Student: The target is a two-component sensor histidine kinase from Actinomycetes, possibly just one domain of it: MRESLRTLNASPPALALGVALRADCSAFSDRTGIPAELVVLDQTPPELPSSRSEALVTAVREALLNVEKHAWASAVVVTVGRFGSSITVAVHDDGVGLGEQHRPGIGLTSTADALARLGGSLTVQSDTDGGTAWRARLPC

The starting binder is this nanobody: QVQLQESGGGLVQPGGSLRLSCAASGSISSYDGVGWYRQPPGKQREWVATIFDDDKTEYADSVKGRFAISRDNAKNTVYLQMNDLKPEDTAVYYCNAKDPDGTSWGQGTQVTVSS

Structure prediction before any mutation:
Amino acid sequence: MRESLRTLNASPPALALGVALRADCSAFSDRTGIPAELVVLDQTPPELPSSRSEALVTAVREALLNVEKHAWASAVVVTVGRFGSSITVAVHDDGVGLGEQHRPGIGLTSTADALARLGGSLTVQSDTDGGTAWRARLPC
Amino acid sequence: QVQLQESGGGLVQPGGSLRLSCAASGSISSYDGVGWYRQPPGKQREWVATIFDDDKTEYADSVKGRFAISRDNAKNTVYLQMNDLKPEDTAVYYCNAKDPDGTSWGQGTQVTVSS
């Protein structure tokens, strides 16, 4: 079924960053029962070439997996916005935060490396009583 | 929504300096980013500078080398140090914060550079 639909169309349309992130929030919520909301911080979602959008989406997916495995969160908010000459996507949870000895998994380490090759970064901010924020940033 | 209040604007001669402050009602360490924007007379608002959660900074080309953005998390305040001011820097300067609750703007502070 899905393959025949794809062969009938000339090519699948490029997914807008906001559409992909909203789908990931929905999939996360369906899988975990944890509410996840996308907040678009600008009047219009940022536009990026496919390779850059994919890097940001991958970072969000890996951060959401980290929340699922470690955070004991009751809610997640994913933000997307333009900050001057950069685009930032962030995953915020209200969980227990990362311990001092926390190491990111292979997926987040690989994602940080991919973002760095594109001129961006992946950062994490956490404390034991305030949840965690994972932030993926790329220059436009 | 956090509340933002700018201060530090005023009248200054070309080549002079001012430091703007943006005081936030909440903890700025939780923000995705804080920026300064300005609206020159009769023109649209334009981006000036951003400071991110890891203290990296970005600047518009027109102010690079002259302006410096910084923050003090203990005071919940972001600063814009403006040096070597020029008449074209005349504008209302706005602070902007982006966090999980959305985007917040201050009311603005007037900077006038005139001989």

Tutor: All structures and binding effects here are model predictions, so experiments might show something different.

Student: Is a candidate with Asp32→Gly, Asp54→Thr and Asp99→Thr predicted to improve on the starting nanobody?

Tutor: No, it is a large step backward, with no reliable pose. Numbering each chain sequentially, the binder's Asp32 in CDR1 normally hydrogen-bonds to the target's Thr79 and His92, rests on Phe83 and forms a salt bridge with Arg135. Asp54 in CDR2 pairs with target Arg137, while Asp99 in CDR3 only grazes the surface. Losing the salt bridges is a plausible cause, but the replacements cannot be judged separately.

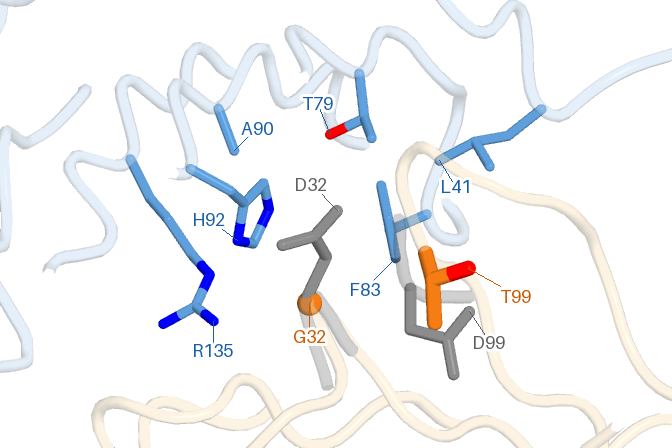
Asp32→Gly and Asp99→Thr are overlaid on the earlier pose near target Thr79, His92 and Arg135, with old side chains gray, new ones orange and target residues blue. Here and below, any dashes link polar atoms that lie close in one sampled model; the discussion ignores those that don't recur across predictions.

Student: Do Thr50→Asn, Asp53→Gln and Asp99→Leu together help or harm predicted binding?

Tutor: They help, and all three carry forward in the best design so far. In CDR2, Thr50 hardly reaches the target, whereas Asn50 hydrogen-bonds to the backbone of its Gly84. Asp53 bonds to target Thr123 and pairs with Arg135 and Arg137; neutral Gln53 instead lies against Gln125 and Arg135, hydrogen-bonding to the latter. Leu99 stays peripheral. Elsewhere, the binder's Lys56 settles against Arg137 without its earlier charge conflict, while Tyr31 and Lys98 lose backbone hydrogen bonds. The credit belongs to the combination.

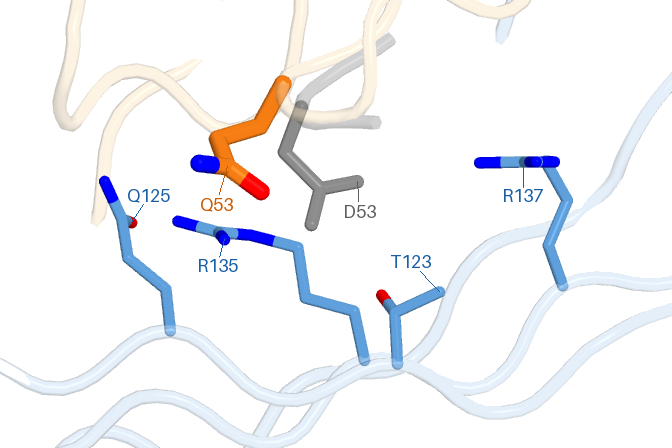
Asp53→Gln is shown with target Thr123, Gln125, Arg135 and Arg137.

Student: Is predicted binding diminished by Glu58→Tyr?

Tutor: Yes, greatly. The binder's Glu58 in CDR2 hydrogen-bonds to target Ser85 and Ser86, including the Ser85 backbone. Tyrosine finds no lasting contact, and the binder takes a different pose. A carboxylate can accept hydrogen bonds from several directions, which a bulky ring with a hydroxyl probably cannot imitate here.

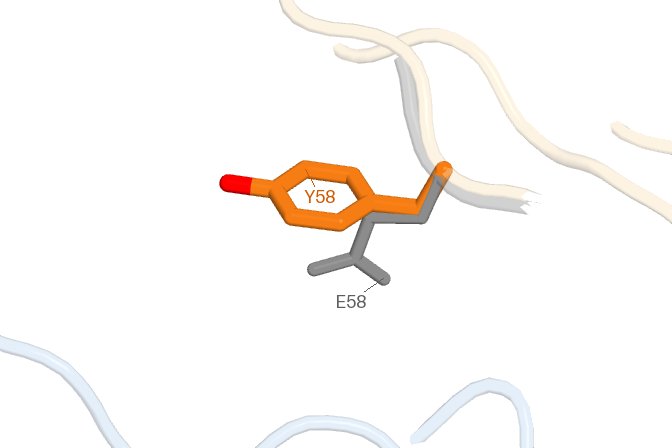
Glu58→Tyr is shown with the old binder overlaid on the new pose and no target residue near enough to draw.

Student: Does combining Asn50→Glu, Glu58→Tyr and Leu99→Ile make the binder stick better in the model?

Tutor: No, much worse, and no dependable pose emerges. The candidate replaces both the amide that bonds to target Gly84 and the carboxylate that holds Ser85 and Ser86. Tyr58 is already damaging alone, so this says little about the other replacements.

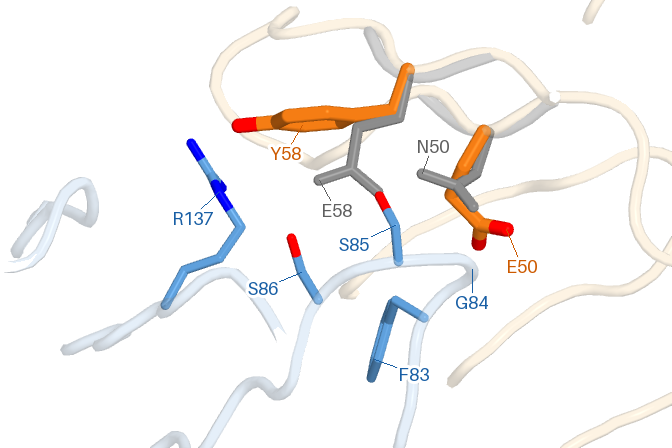
Glu58→Tyr and Asn50→Glu are overlaid on the earlier pose beside target Gly84, Ser85 and Ser86.

Student: Is Phe52→Ile bad news for predicted binding?

Tutor: Yes, very bad news. The binder's Phe52 in CDR2 lies against target Phe83 and Arg137, and with isoleucine the model cannot place the binder convincingly. Both are hydrophobic, but a flat ring probably suits an aromatic neighbor and an arginine better than a branched chain does.

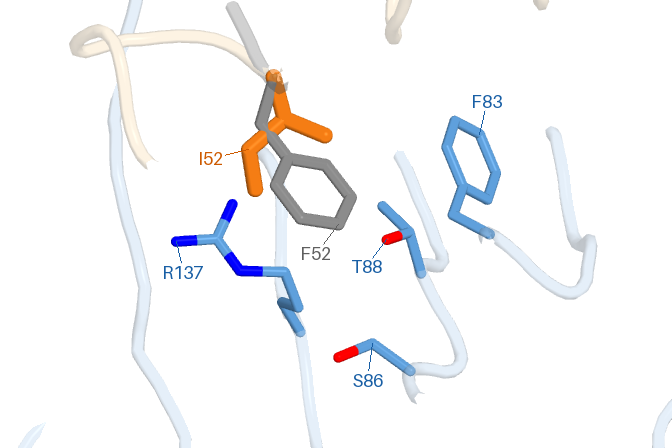
Phe52→Ile is overlaid on the earlier pose near target Phe83, Thr88 and Arg137.

Student: Does Ser29→Asp leave predicted binding unchanged?

Tutor: Yes, essentially, so Ser29 stays. This CDR1 position bonds to target Gln125 through its backbone, a link that survives the replacement. Aspartate adds a side-chain hydrogen bond to Gln125, but the binder's Lys56 again sits near the like charge of Arg137. These may offset each other, or the new bond may simply be worth little.

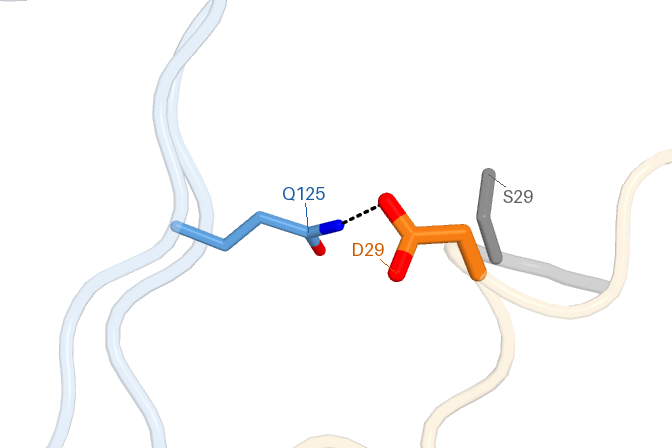
Ser29→Asp is shown beside target Gln125.

Student: Are Tyr31→Asp, Asn50→Ala and Lys98→Ile predicted to improve on the best design so far?

Tutor: No, they are a major step backward, leaving the pose unresolved. The binder's Tyr31 only brushes target Arg135, but Asn50 bonds to Gly84, and Lys98 in CDR3 lies against Leu41, Asp42 and Phe83, with a salt bridge to Asp42. Alanine and isoleucine cannot supply those polar interactions, though no single replacement can be blamed.

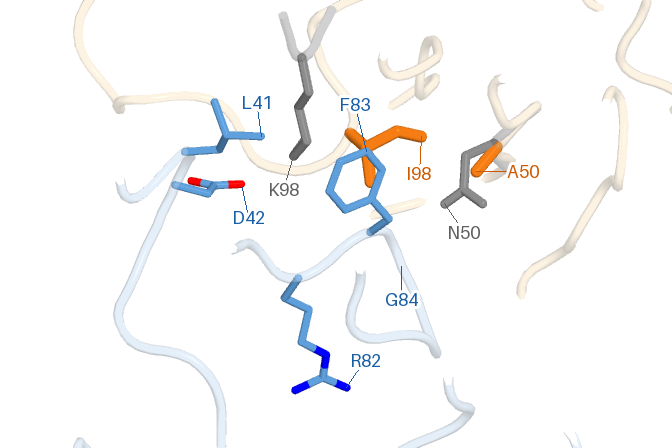
Lys98→Ile and Asn50→Ala are overlaid on the earlier pose near target Leu41, Asp42, Phe83 and Gly84.

Student: Does Asp32→Gln alone help or harm binding in the model?

Tutor: It harms it severely, and the pose becomes uncertain. Glutamine can still hydrogen-bond, but it is longer and uncharged. That suggests the space by target Thr79, His92 and Arg135 suits a short acid able to form the salt bridge.

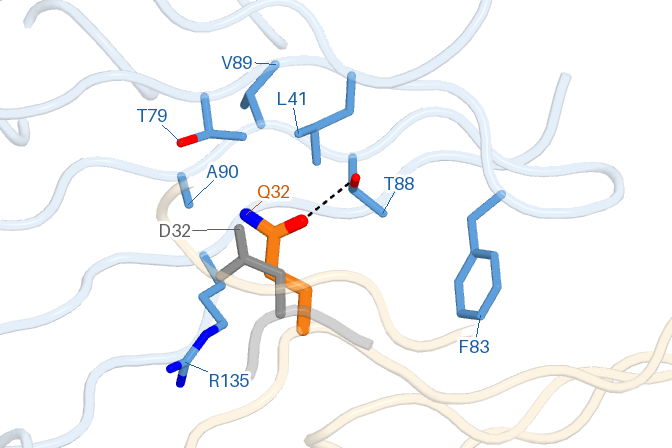
Asp32→Gln is shown with target Thr79, Phe83 and Arg135.

Student: Is modelled binding diminished by Asn50→Phe?

Tutor: Yes, sharply, with no trustworthy placement of the binder. Phenylalanine cannot replace the hydrogen bond to the target's Gly84 backbone, and it may crowd the loop. The starting threonine holds a pose without that bond, so bulk is the likelier problem.

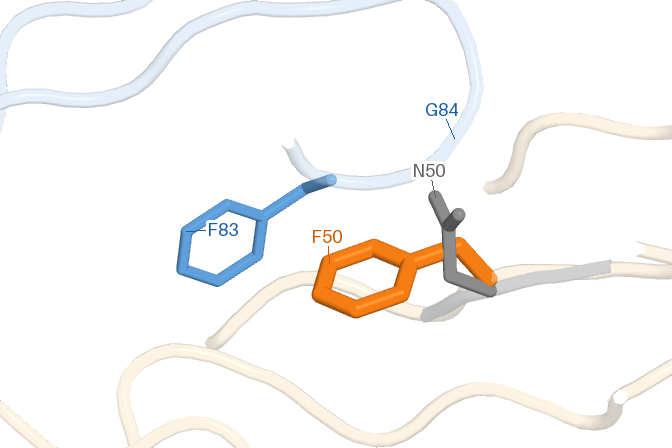
Asn50→Phe is overlaid on the earlier pose beside target Phe83 and Gly84.

Student: Is Gly33→Ile expected to make the binder stick better?

Tutor: No, it makes predicted binding far worse and yields no clear pose. The binder's Gly33 in CDR1 only skims target Phe83. A faint contact need not mean spare room: isoleucine may obstruct Phe83, or disturb a backbone shape that glycine allows.

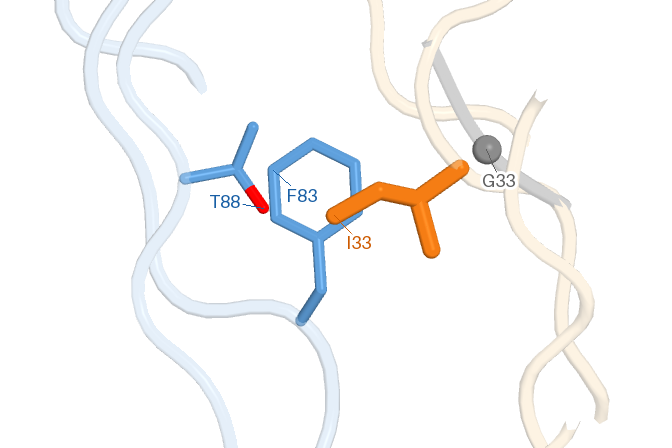
Gly33→Ile is overlaid on the earlier pose near target Phe83 and Thr88.

Student: Is Thr103→Gln bad news for modelled binding?

Tutor: No, it is good news, and Gln103 joins the best design so far. Both residues at this CDR3 position hydrogen-bond to the backbone of target Leu41. Elsewhere, the binder's Asp32 now presses against Arg135 while letting go of Thr79 and Phe83, and Asp54 leaves Thr123. The longer side chain may let the binder seat differently, but the contacts do not clearly explain the gain.

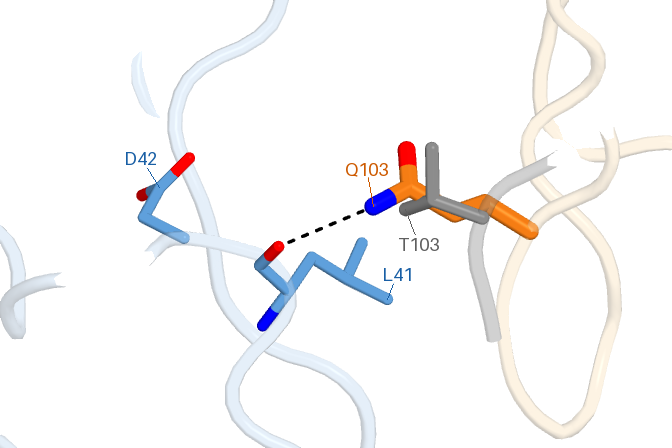
Thr103→Gln is shown with target Leu41 and Asp42.

Student: Does Gln53→Ser leave predicted binding unchanged?

Tutor: No, it goes down a long way. Serine still touches and hydrogen-bonds to target Arg135 but no longer reaches Gln125. The binder's Asp32 stops leaning on Arg135, although it regains Thr79, and Tyr31 and Asp54 also recover earlier contacts. These exchanges do not readily account for so large a drop.

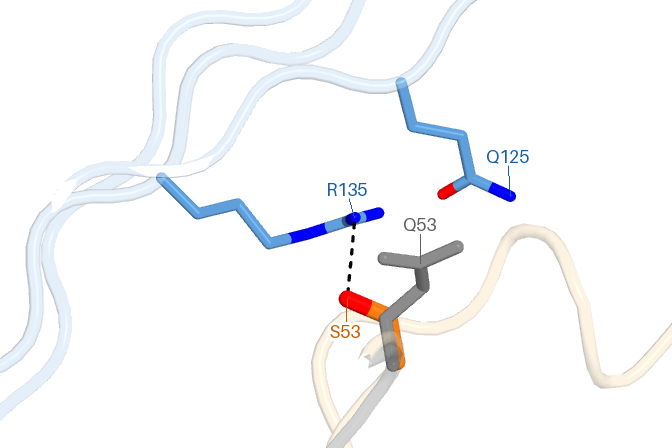
Gln53→Ser is shown with target Gln125 and Arg135.

Student: With Gln103 in place, is Glu58→Tyr a predicted improvement?

Tutor: No, it is a large step backward, this time without a credible pose. The binder's Glu58 rests on target Ser85 and bonds to it and Ser86. The same loss in a second background strengthens the case that these bonds anchor the binder.

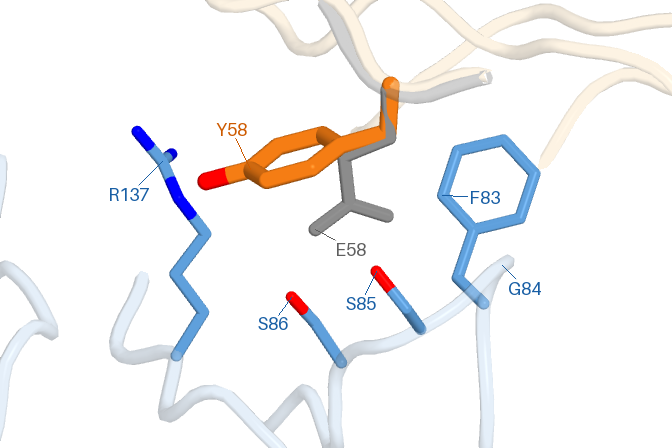
Glu58→Tyr is overlaid on the earlier pose near target Ser85 and Ser86.

Student: Does Phe52→Tyr help or harm predicted binding?

Tutor: It harms it badly, and the model finds no convincing arrangement. The binder's Phe52 now nestles among target Phe83, Thr88 and Arg137. Tyrosine keeps the ring, so its hydroxyl may lack room or a bonding partner. Together with the isoleucine result, this suggests a site closely fitted to phenylalanine.

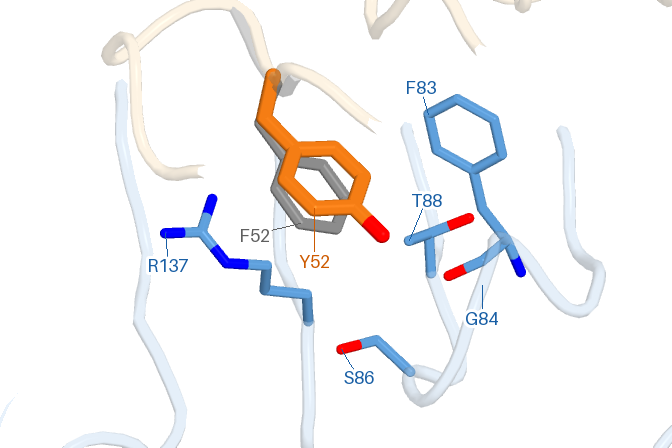
Phe52→Tyr is overlaid on the earlier pose among target Phe83, Thr88 and Arg137.

Student: Is computed binding diminished by Tyr31→Leu, Asp32→Thr and Lys98→Tyr together?

Tutor: Yes, heavily, and no firm pose remains. Before replacement, the binder's Tyr31 is marginal, Lys98 touches target Phe83, and Asp32 engages His92 and Arg135. Threonine cannot keep the Arg135 salt bridge, which fits the other losses at position 32, but the accompanying replacements may contribute.

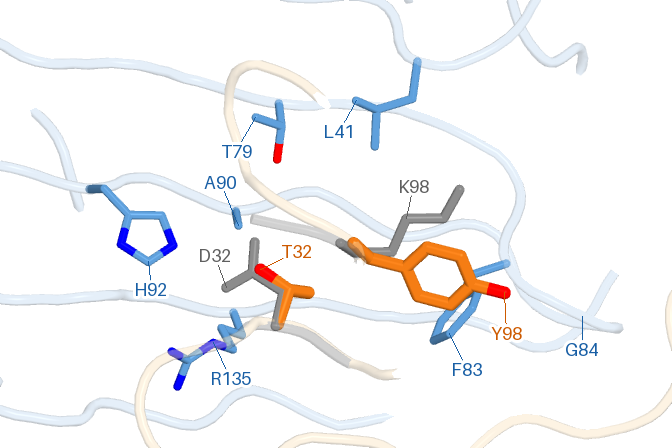
Asp32→Thr and Lys98→Tyr are overlaid on the earlier pose near target Phe83, His92 and Arg135.

Student: Does Gln53→Asp, restoring the starting residue, make the binder stick better in the model?

Tutor: No, binding stays roughly where it was, and Gln53 is kept. Aspartate gives up target Gln125 but hydrogen-bonds to Thr123 and forms a salt bridge with Arg135. The binder's Asp54 regains Thr123, while Lys56 comes off Arg137. Position 53 seems to work through either glutamine's reach or aspartate's charge, and serine has neither. This also suggests that Gln53 may not drive the earlier three-replacement gain.

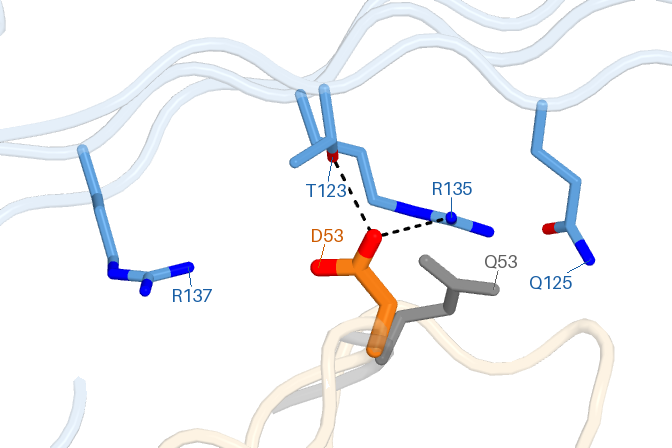
Gln53→Asp is shown with target Thr123, Gln125, Arg135 and Arg137.

Student: Are Tyr31→Phe, Gln53→Met and Lys98→Tyr together bad news for predicted binding?

Tutor: Yes, very bad news. The binder's Tyr98 spreads beyond target Phe83 onto Leu41, Gly81, Arg82 and Thr88, bonding to the Gly81 and Arg82 backbones. Phe31 remains marginal, while Met53 loses the Arg135 hydrogen bond and only brushes Gln125 and Arg135. That loss may outweigh the added contacts, though the effects cannot be separated.

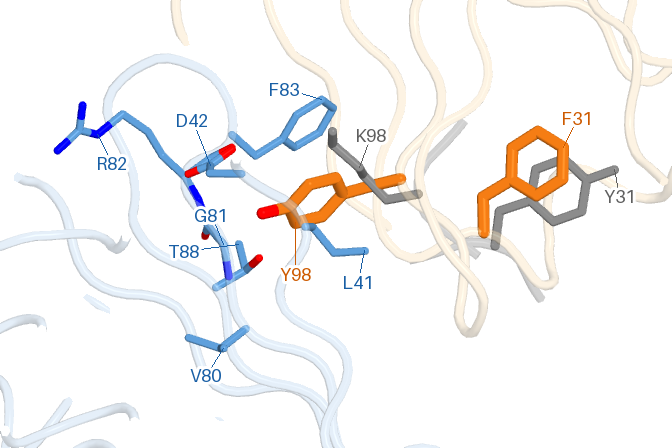
Lys98→Tyr and Tyr31→Phe are shown with target Leu41, Gly81, Arg82, Phe83 and Thr88.

Student: Which design comes out best overall, and what does this target want?

Tutor: It carries Thr50→Asn, Asp53→Gln, Asp99→Leu and Thr103→Gln, and is predicted to bind far better than the start, with a confidently modelled interface: QVQLQESGGGLVQPGGSLRLSCAASGSISSYDGVGWYRQPPGKQREWVANIFQDDKTEYADSVKGRFAISRDNAKNTVYLQMNDLKPEDTAVYYCNAKLPDGQSWGQGTQVTVSS

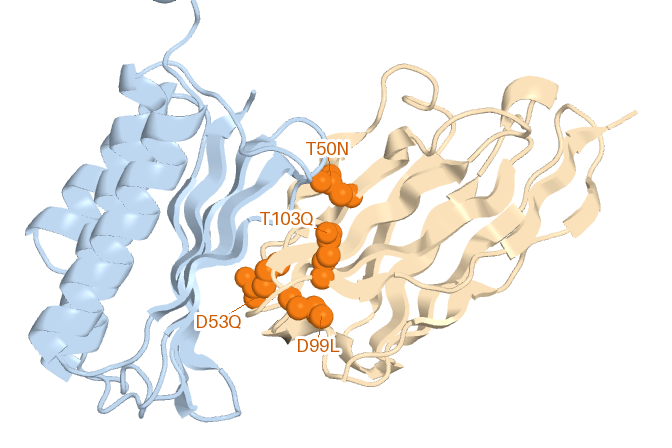
The whole final complex shows the target in pale blue, the binder in pale orange and the side chains that differ from the start as orange spheres.

Tutor: Along the target's strands, the predictions favor a short acid at binder position 32 for His92 and Arg135, glutamine or aspartate at 53 for Arg135, and phenylalanine at 52 among Phe83, Thr88 and Arg137. The binder's Asp54 also pairs with Arg137, though it is never replaced alone.

Around the target's Gly84–Ser85 loop, they favor Glu58 bonding to Ser85 and Ser86, and a modest polar residue such as Asn50, which in the final model bonds to the Phe83 backbone. The binder's framework Trp47 also rests on this loop. In CDR3, glutamine is preferred to threonine at 103, bonding to the backbone of target Leu41, while Lys98 and Pro100 lie against target Phe83 and His92 respectively.

The predictions argue against bulky residues at binder positions 33 and 50, removing the acid at 32, serine at 53, tyrosine at 58, and even conservative replacements of Phe52.